Q: What chemical problem does this site on a bacterial YfiR family protein pose?

A: It mixes greasy helical surfaces with charged side chains, so a binder must cover hydrocarbon without stranding polar groups. All structures and outcomes here are computed, with no experimental check.

Q: The target sequence is: MRAAFVLNFLKFAEWPTATPADSASALIIAALGTDAQSAALQAGLDGKEIQGRRITVRVFQDAEQWRREGKGCQALFITPSAAETWAELRAEIAGQPVLTICESPGFCEQGGMINLYEDDHRIRFEANPAAADQAGLKLRSTLLTLATIVKTKGGK

The starting antibody Fv is: VH: EVQLVESGGGVVQPGGSLRLSCVASGFTSEDVIENWVRQAPGKGLEWVAFVDQLFDMEYYAESVRGRFTISRDDSKNTVFLQMDSLRPEDTAIYYCAKQDLEYLPDNDPDYFDHWGQGTLVTVSS VL: QSALTQPASVSGSPGQSITISCTGTTSDFGDYYDISWYQQHPGKAPKAIIFDYSKRASGISNRFSGSKFGNTASLTISGLQAEDEADYYCAASAIGGTNLFGGGTKVTVL

Computed backbone of the complex, before any changes:
């Protein structure tokens, strides 16, 4: 299920050490949209632990709620029903070390970091390591070995 | 102690098939990539295929894509390489090798940590 | 396809230091996230010695060290000993799901 993929994305992403409390604080995943995928992600990941950090999944109805209440997350999971808001959100989080994850064609070409997709009844993923680098995130080589690599279309 | 033992090598004619097996014993990590690497006589190492235990993704070198199939049987701790439409250039010692994906602080597990002894495949008429 | 280029051979006297280079033939190192090094004695399986450019595999002597700059990774063997005579391969995990070995370097101890 997609929750297991997201768990491994968190395992193999590295955030900058500019937040010294990160090793002792929660890993907050903001799920944008109230689709069944957000509920499944919360059910699969909430309360799990990576590297001594507890995962907390917070679901937001829309981008407006996220702007008010959801900033400070380490990862942003954008459900397919909210994917159209990505261009707007990308500008708002530019340069911030937030891991961006979606399941919508073209997400990585538009500057998203990780995009889930199905191929021949199997779940696979794209990665945009340049977009992660620009945000100060490192996607570890183990993850990139398993990804389809995508670059931002026409972007910097 | 982790050990990898390959089997299934032999002599076949061009166009023939073989199925290689790699049985792991000892400690079994759930975060590994299972690889086949081959070495033709007097030549260097050539990566052939892998499958990972995290996502069950399969990857193949271009030279074998469409002819070889990698698979796992977790109940037997075994990785297989089904080799079809064999050619003389497939003649090599075939090693199984594991890349340890276990995440540790300051560790990147992207290397071939464990190797088997190899099994010889000879494709000749 | 991109290739990792190693010298065909390197030699040294006992006690000396030698260095083996591993260079991408294009900007391949921007497409690779990990370089590892393997030692292979005749008739034996390869053995990992260095991973992540400079980290020693378990049980490997501190005489072996690795480094990277630009498109080149380097393996250095200090205090060269007779048992270091072997073939040495660099390897990279390619972005997009392939792995690549260098052509190998034969080390001779004089």

How are residues named?

A: H: and L: mark the binder's heavy and light chains, each numbered sequentially. Target residues have no prefix.

Q: The first trial is H:D52F+H:M57W. H:D52 rests on L146, and H:M57 on R124, F125 and L146. Should this be considered a predicted gain-of-binding variant?

A: No, it is predicted to lose binding, so the starting design remains the current lead. No reliable pose emerges. Two bulky rings may overcrowd L146.

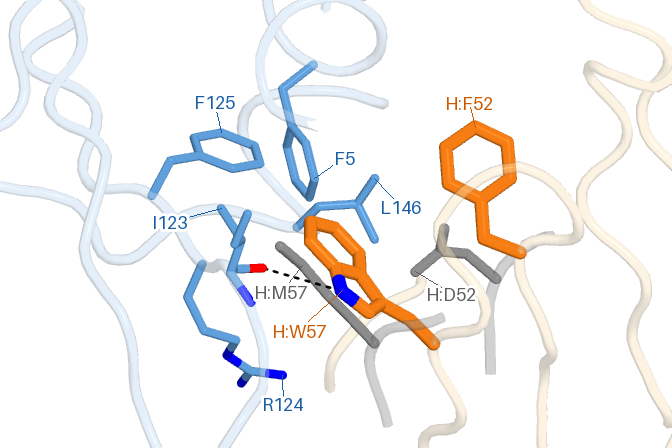
H:D52F+H:M57W near R124, F125 and L146, with old side chains gray, new ones orange and target residues blue. Throughout, dashed lines are the polar contacts of just the one model drawn; some don't hold up in repeat predictions, and the text doesn't count them.

Q: Next is H:F55Y+H:N107I+L:Y33V. H:F55 sits among F5, N8, F9, F125 and L146, the H:N107 backbone hydrogen-bonds to R140, and L:Y33 grazes S141 and L144. Does predicted association weaken or strengthen?

A: It weakens sharply, leaving no trustworthy pose. Burying a hydroxyl in a largely nonpolar pocket could be costly, though the other mutations may contribute.

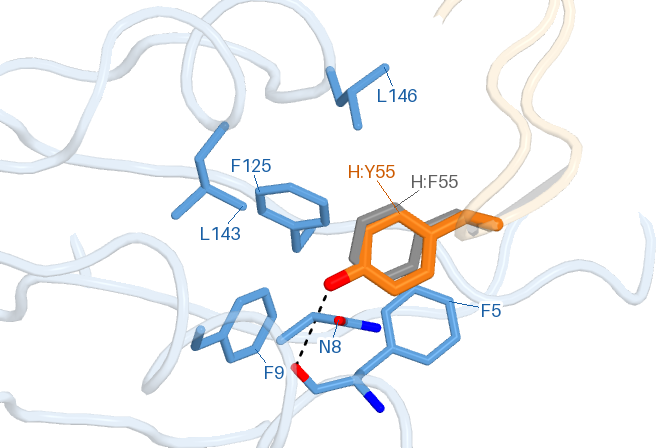
H:F55Y with F5, F9, F125 and L146.

Q: Assume H:D52V+L:Y33F is introduced, altering the aspartate on L146 and the tyrosine near S141 and L144. Is binding predicted to drop?

A: No, it's predicted to rise greatly, making this the current lead. H:V52 still meets L146, L:F33 packs against T145, H:F55 reaches F12, and H:D56 gains a salt bridge and backbone hydrogen bond with R122. Shedding a carboxylate and a hydroxyl probably makes burial cheaper.

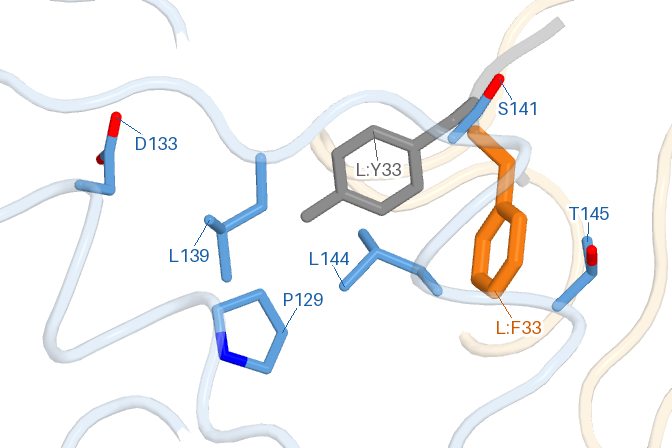
L:Y33F with S141, L144 and T145.

Q: In H:L54K+H:D110W, the leucine touches N8 and F12, with a backbone hydrogen bond to N8, while the aspartate hydrogen-bonds to S141 and T142. Is this predicted to be the better binder?

A: No, it is predicted to be far worse, with no dependable pose. Charge beside F12 and bulk replacing hydrogen bonds are both plausible causes.

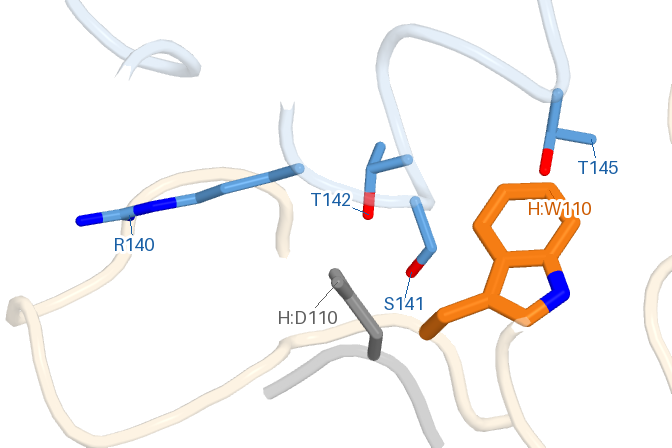
H:D110W with R140, S141, T142 and T145.

Q: H:L101 lies against F12 and T142, and L:A94 brushes T145. Does H:L101E+L:A94L count as a predicted gain of binding?

A: No, the predicted loss is large, and the pose is uncertain. Glutamate may resist burial against F12, or leucine may crowd T145.

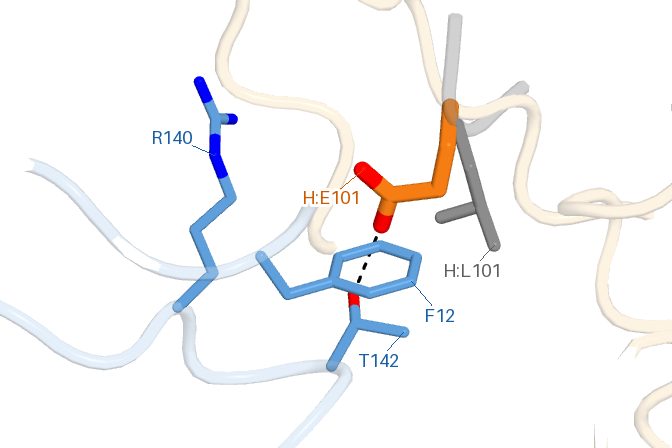
H:L101E with F12, R140 and T142.

Q: H:D56S+H:L101P changes that same leucine and the aspartate paired with R122. Is association expected to weaken or strengthen?

A: It is expected to weaken greatly. H:P101 still touches F12 and T142, but H:S56 lets go of the target, and H:D110 loses T142. The missing salt bridge may matter, as may proline's constraint on the loop.

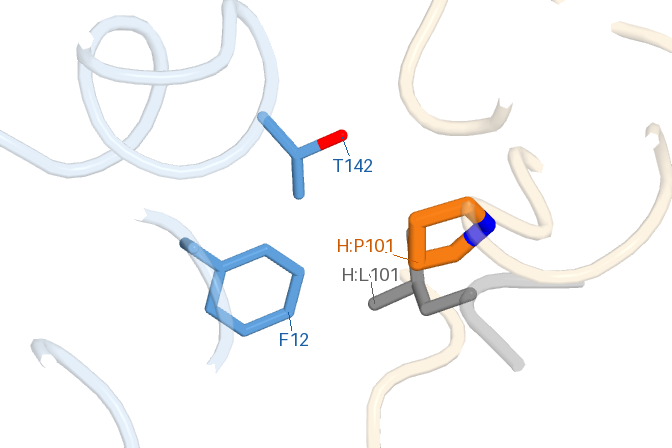
H:L101P with F12 and T142.

Q: Suppose H:I33M+L:I95A is introduced. H:I33 contacts T142, while L:I95 now has no steady partner. Does predicted binding drop?

A: No, it rises, and both mutations join the current lead. H:M33 only skims T142, and L:A95 skims T145 and I149. H:Y59 gains packing on L146, while H:L101 trades F12 and T142 for R140. These mixed shifts don't explain the gain.

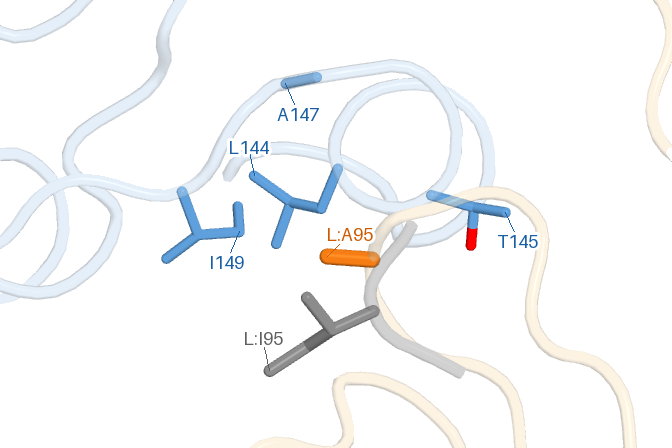
L:I95A with L144, T145, A147 and I149.

Q: H:L104 has no lasting target contact, and H:N107 just reaches Q51. Is H:L104R+H:N107I the better binder in the predictions?

A: No, it is predicted to be comparable, so the current lead stays. Neither new residue engages the target steadily, which probably explains the indifference.

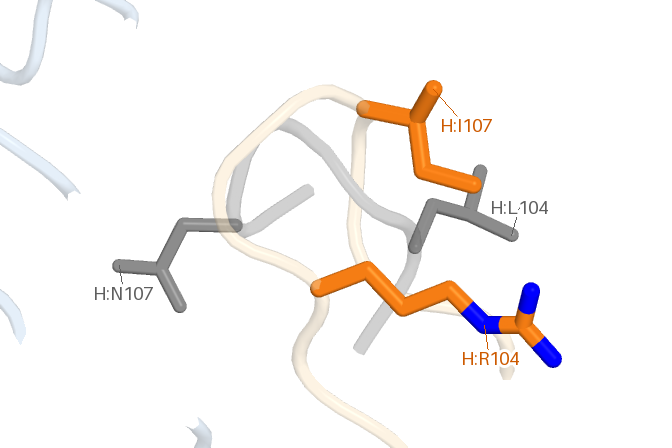
H:L104R+H:N107I, with the old binder laid onto the new pose and no target residue near enough to draw.

Q: Consider H:M57I+L:I35V+L:G96K. H:M57 covers R124, F125 and L146, L:I35 has no regular contact, and L:G96 grazes T145. Is this a predicted gain-of-binding variant?

A: Yes, it gains predicted binding and becomes the current lead. H:I57 keeps R124 and L146, H:D56 adds a backbone hydrogen bond with R124, and H:L101 returns to F12 and T142. L:V35 stays clear. L:K96 packs against T148 and forms backbone-to-backbone hydrogen bonds with T145 and A147, so any benefit from it may owe more to loop shape than charge.

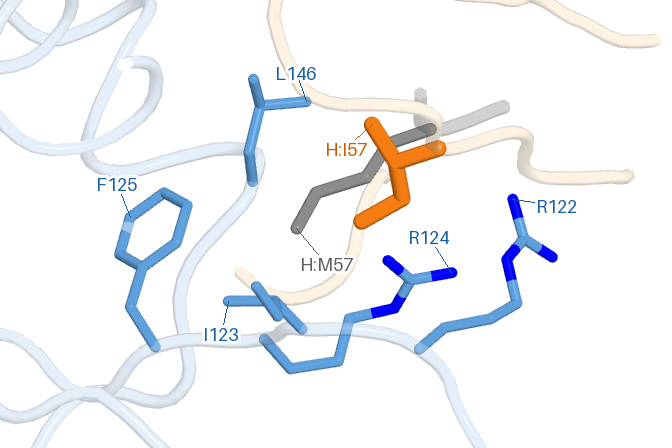
H:M57I with R124, F125 and L146.

Q: H:I57G+L:Y32H replaces that isoleucine and a tyrosine that lies against P129, D133 and L144 and hydrogen-bonds to D133. Does modelled association weaken or strengthen?

A: It weakens greatly. H:G57 loses contact, and L:H32 keeps only P129 and L144. The H:D56 bond to R124 and the H:E58 salt bridge to R122 also disappear, suggesting that glycine loosens the heavy-chain loop.

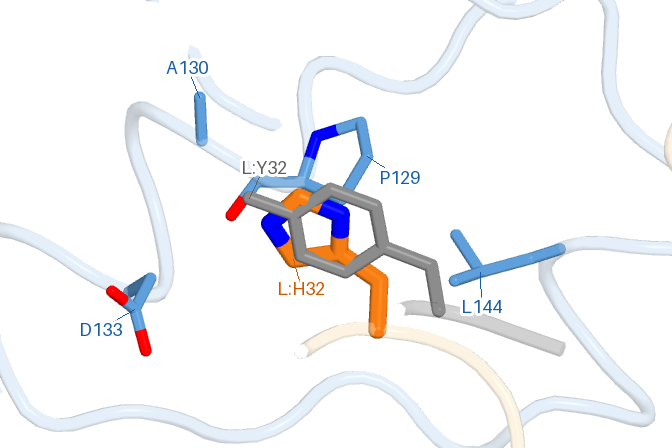
L:Y32H with P129, A130, D133 and L144.

Q: Assume H:F55I+L:A94S is introduced. H:F55 now nestles among F5, N8, F9, F12, F125, L143 and L146, and L:A94 brushes T145. Is binding predicted to fall?

A: Yes, steeply. L:S94 still brushes T145, but H:I55 reaches only A4 and F5, and H:L54 loses N8 and F12. A short, branched side chain apparently cannot fill the pocket.

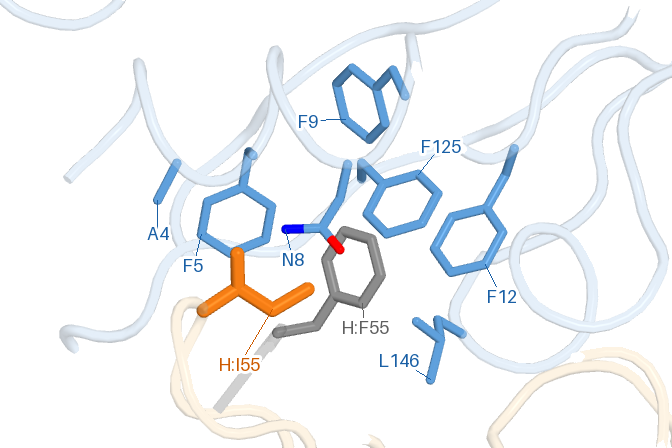
H:F55I with A4, F5, F9 and F125.

Q: H:F50V+L:Y32H changes a ring resting on L146 and, again, the tyrosine bonded to D133. Is it predicted to bind better?

A: No, worse. H:V50 leaves L146, and L:K96 loses its bond to A147. L:H32 keeps the D133 hydrogen bond this time, so the lost packing is a plausible cause, although histidine isn't cleared.

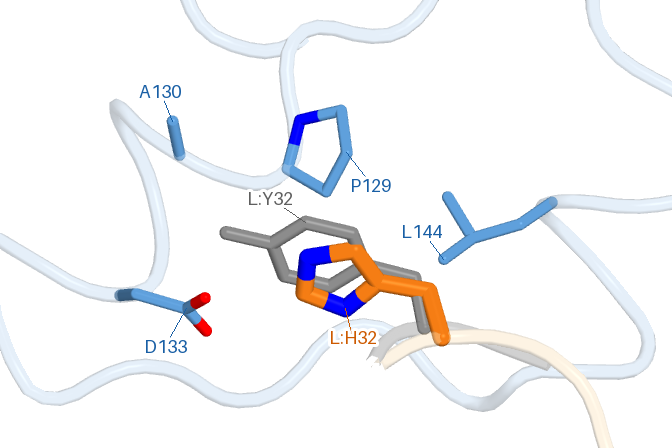
L:Y32H in this trial, with P129, D133 and L144.

Q: H:F55M+H:D56E+L:F33W alters the pocket phenylalanine, the aspartate holding R122 and R124, and a ring now on L144. Should a gain of binding be expected?

A: No, a loss is expected. H:M55 misses F9, F12 and L143, H:E56 keeps the backbone bonds without the salt bridge, and L:W33 merely grazes S141. Each seems to fit less closely.

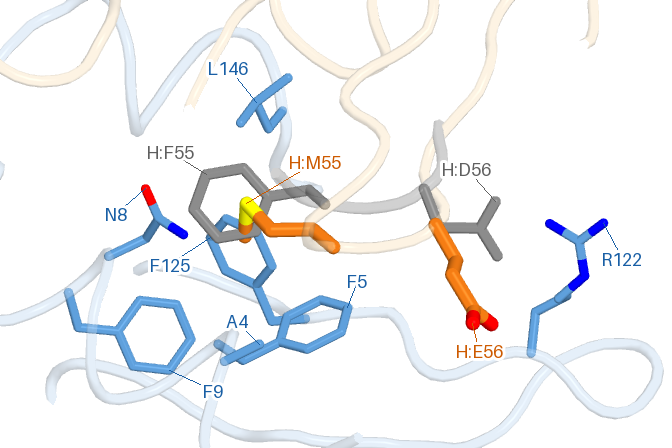
H:F55M+H:D56E with F5, F9, R122 and F125.

Q: H:F55W+H:E58Q+L:Y32F changes the pocket ring, a glutamate salt-bridged to R122, and the tyrosine on D133. Does computed association weaken or strengthen?

A: It weakens greatly. H:W55 retains the pocket contacts, but H:Q58 offers R122 only a hydrogen bond, H:D56 loses its bonds to both arginines, and L:F32 disengages. Lost polar anchors may be responsible, or tryptophan may displace the loop.

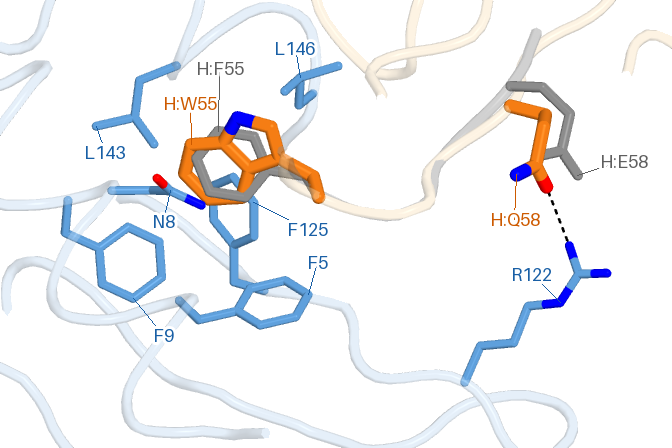
H:F55W+H:E58Q with F5, F9, R122 and F125.

Q: Suppose H:E102L+H:L104R is introduced. H:E102 lightly touches K11, Q51 and R140, and H:L104 skims Q51. Is binding predicted to drop?

A: No, it's predicted to rise, and both mutations are kept. H:L102 packs against K11, F12 and R140, L:A94 gains a backbone hydrogen bond with T145, and H:R104 makes no steady contact. Leucine probably suits the F12 ring and the hydrocarbon stems of lysine and arginine, though its effect isn't isolated.

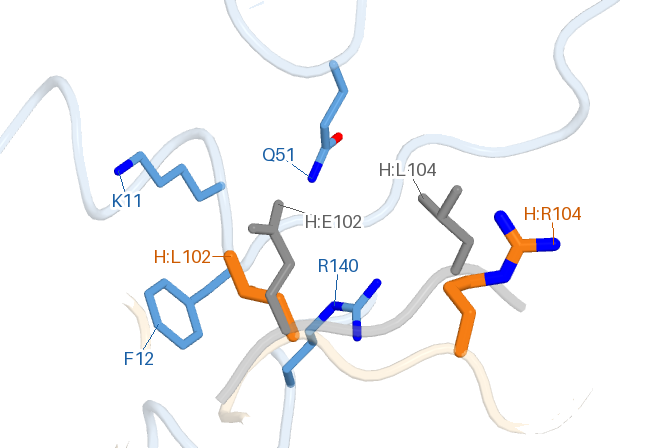
H:E102L+H:L104R with K11, F12, Q51 and R140.

Q: Which design is best overall?

A: That one, with a confident modelled interface and far better predicted binding than the start. It carries H:I33M+H:D52V+H:M57I+H:E102L+H:L104R+L:Y33F+L:I35V+L:I95A+L:G96K.

Its sequence is: VH: EVQLVESGGGVVQPGGSLRLSCVASGFTSEDVMENWVRQAPGKGLEWVAFVVQLFDIEYYAESVRGRFTISRDDSKNTVFLQMDSLRPEDTAIYYCAKQDLLYRPDNDPDYFDHWGQGTLVTVSS VL: QSALTQPASVSGSPGQSITISCTGTTSDFGDYFDVSWYQQHPGKAPKAIIFDYSKRASGISNRFSGSKFGNTASLTISGLQAEDEADYYCAASAAKGTNLFGGGTKVTVL

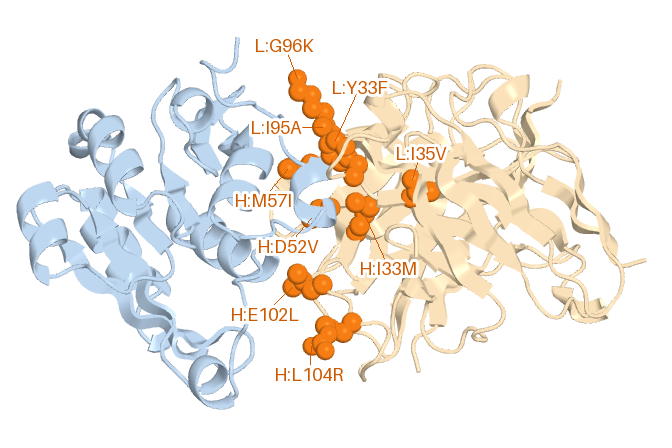
The final complex, with the target pale blue, the binder pale orange and side chains that differ from the start as orange spheres.

Q: What does this target want from a binder?

A: Mutations always come in groups here, so individual preferences are inferences. The predictions favor H:F55 in the aromatic pocket, with H:F50, H:V52 and H:I57 covering L146, and leucines H:L54, H:L101 and H:L102 around F12. They favor acidic H:D56 and H:E58 facing R122, and H:D31 facing K11. On the light chain, they favor L:Y32 bonded to D133, L:F33 against L144, and the backbones of L:A94, L:K96 and L:G97 bonded to T145.

They argue against replacing H:F55, crowding L146 with extra rings or uncovering it, swapping the leucines beside F12 for charged residues, and removing the acids that hold R122.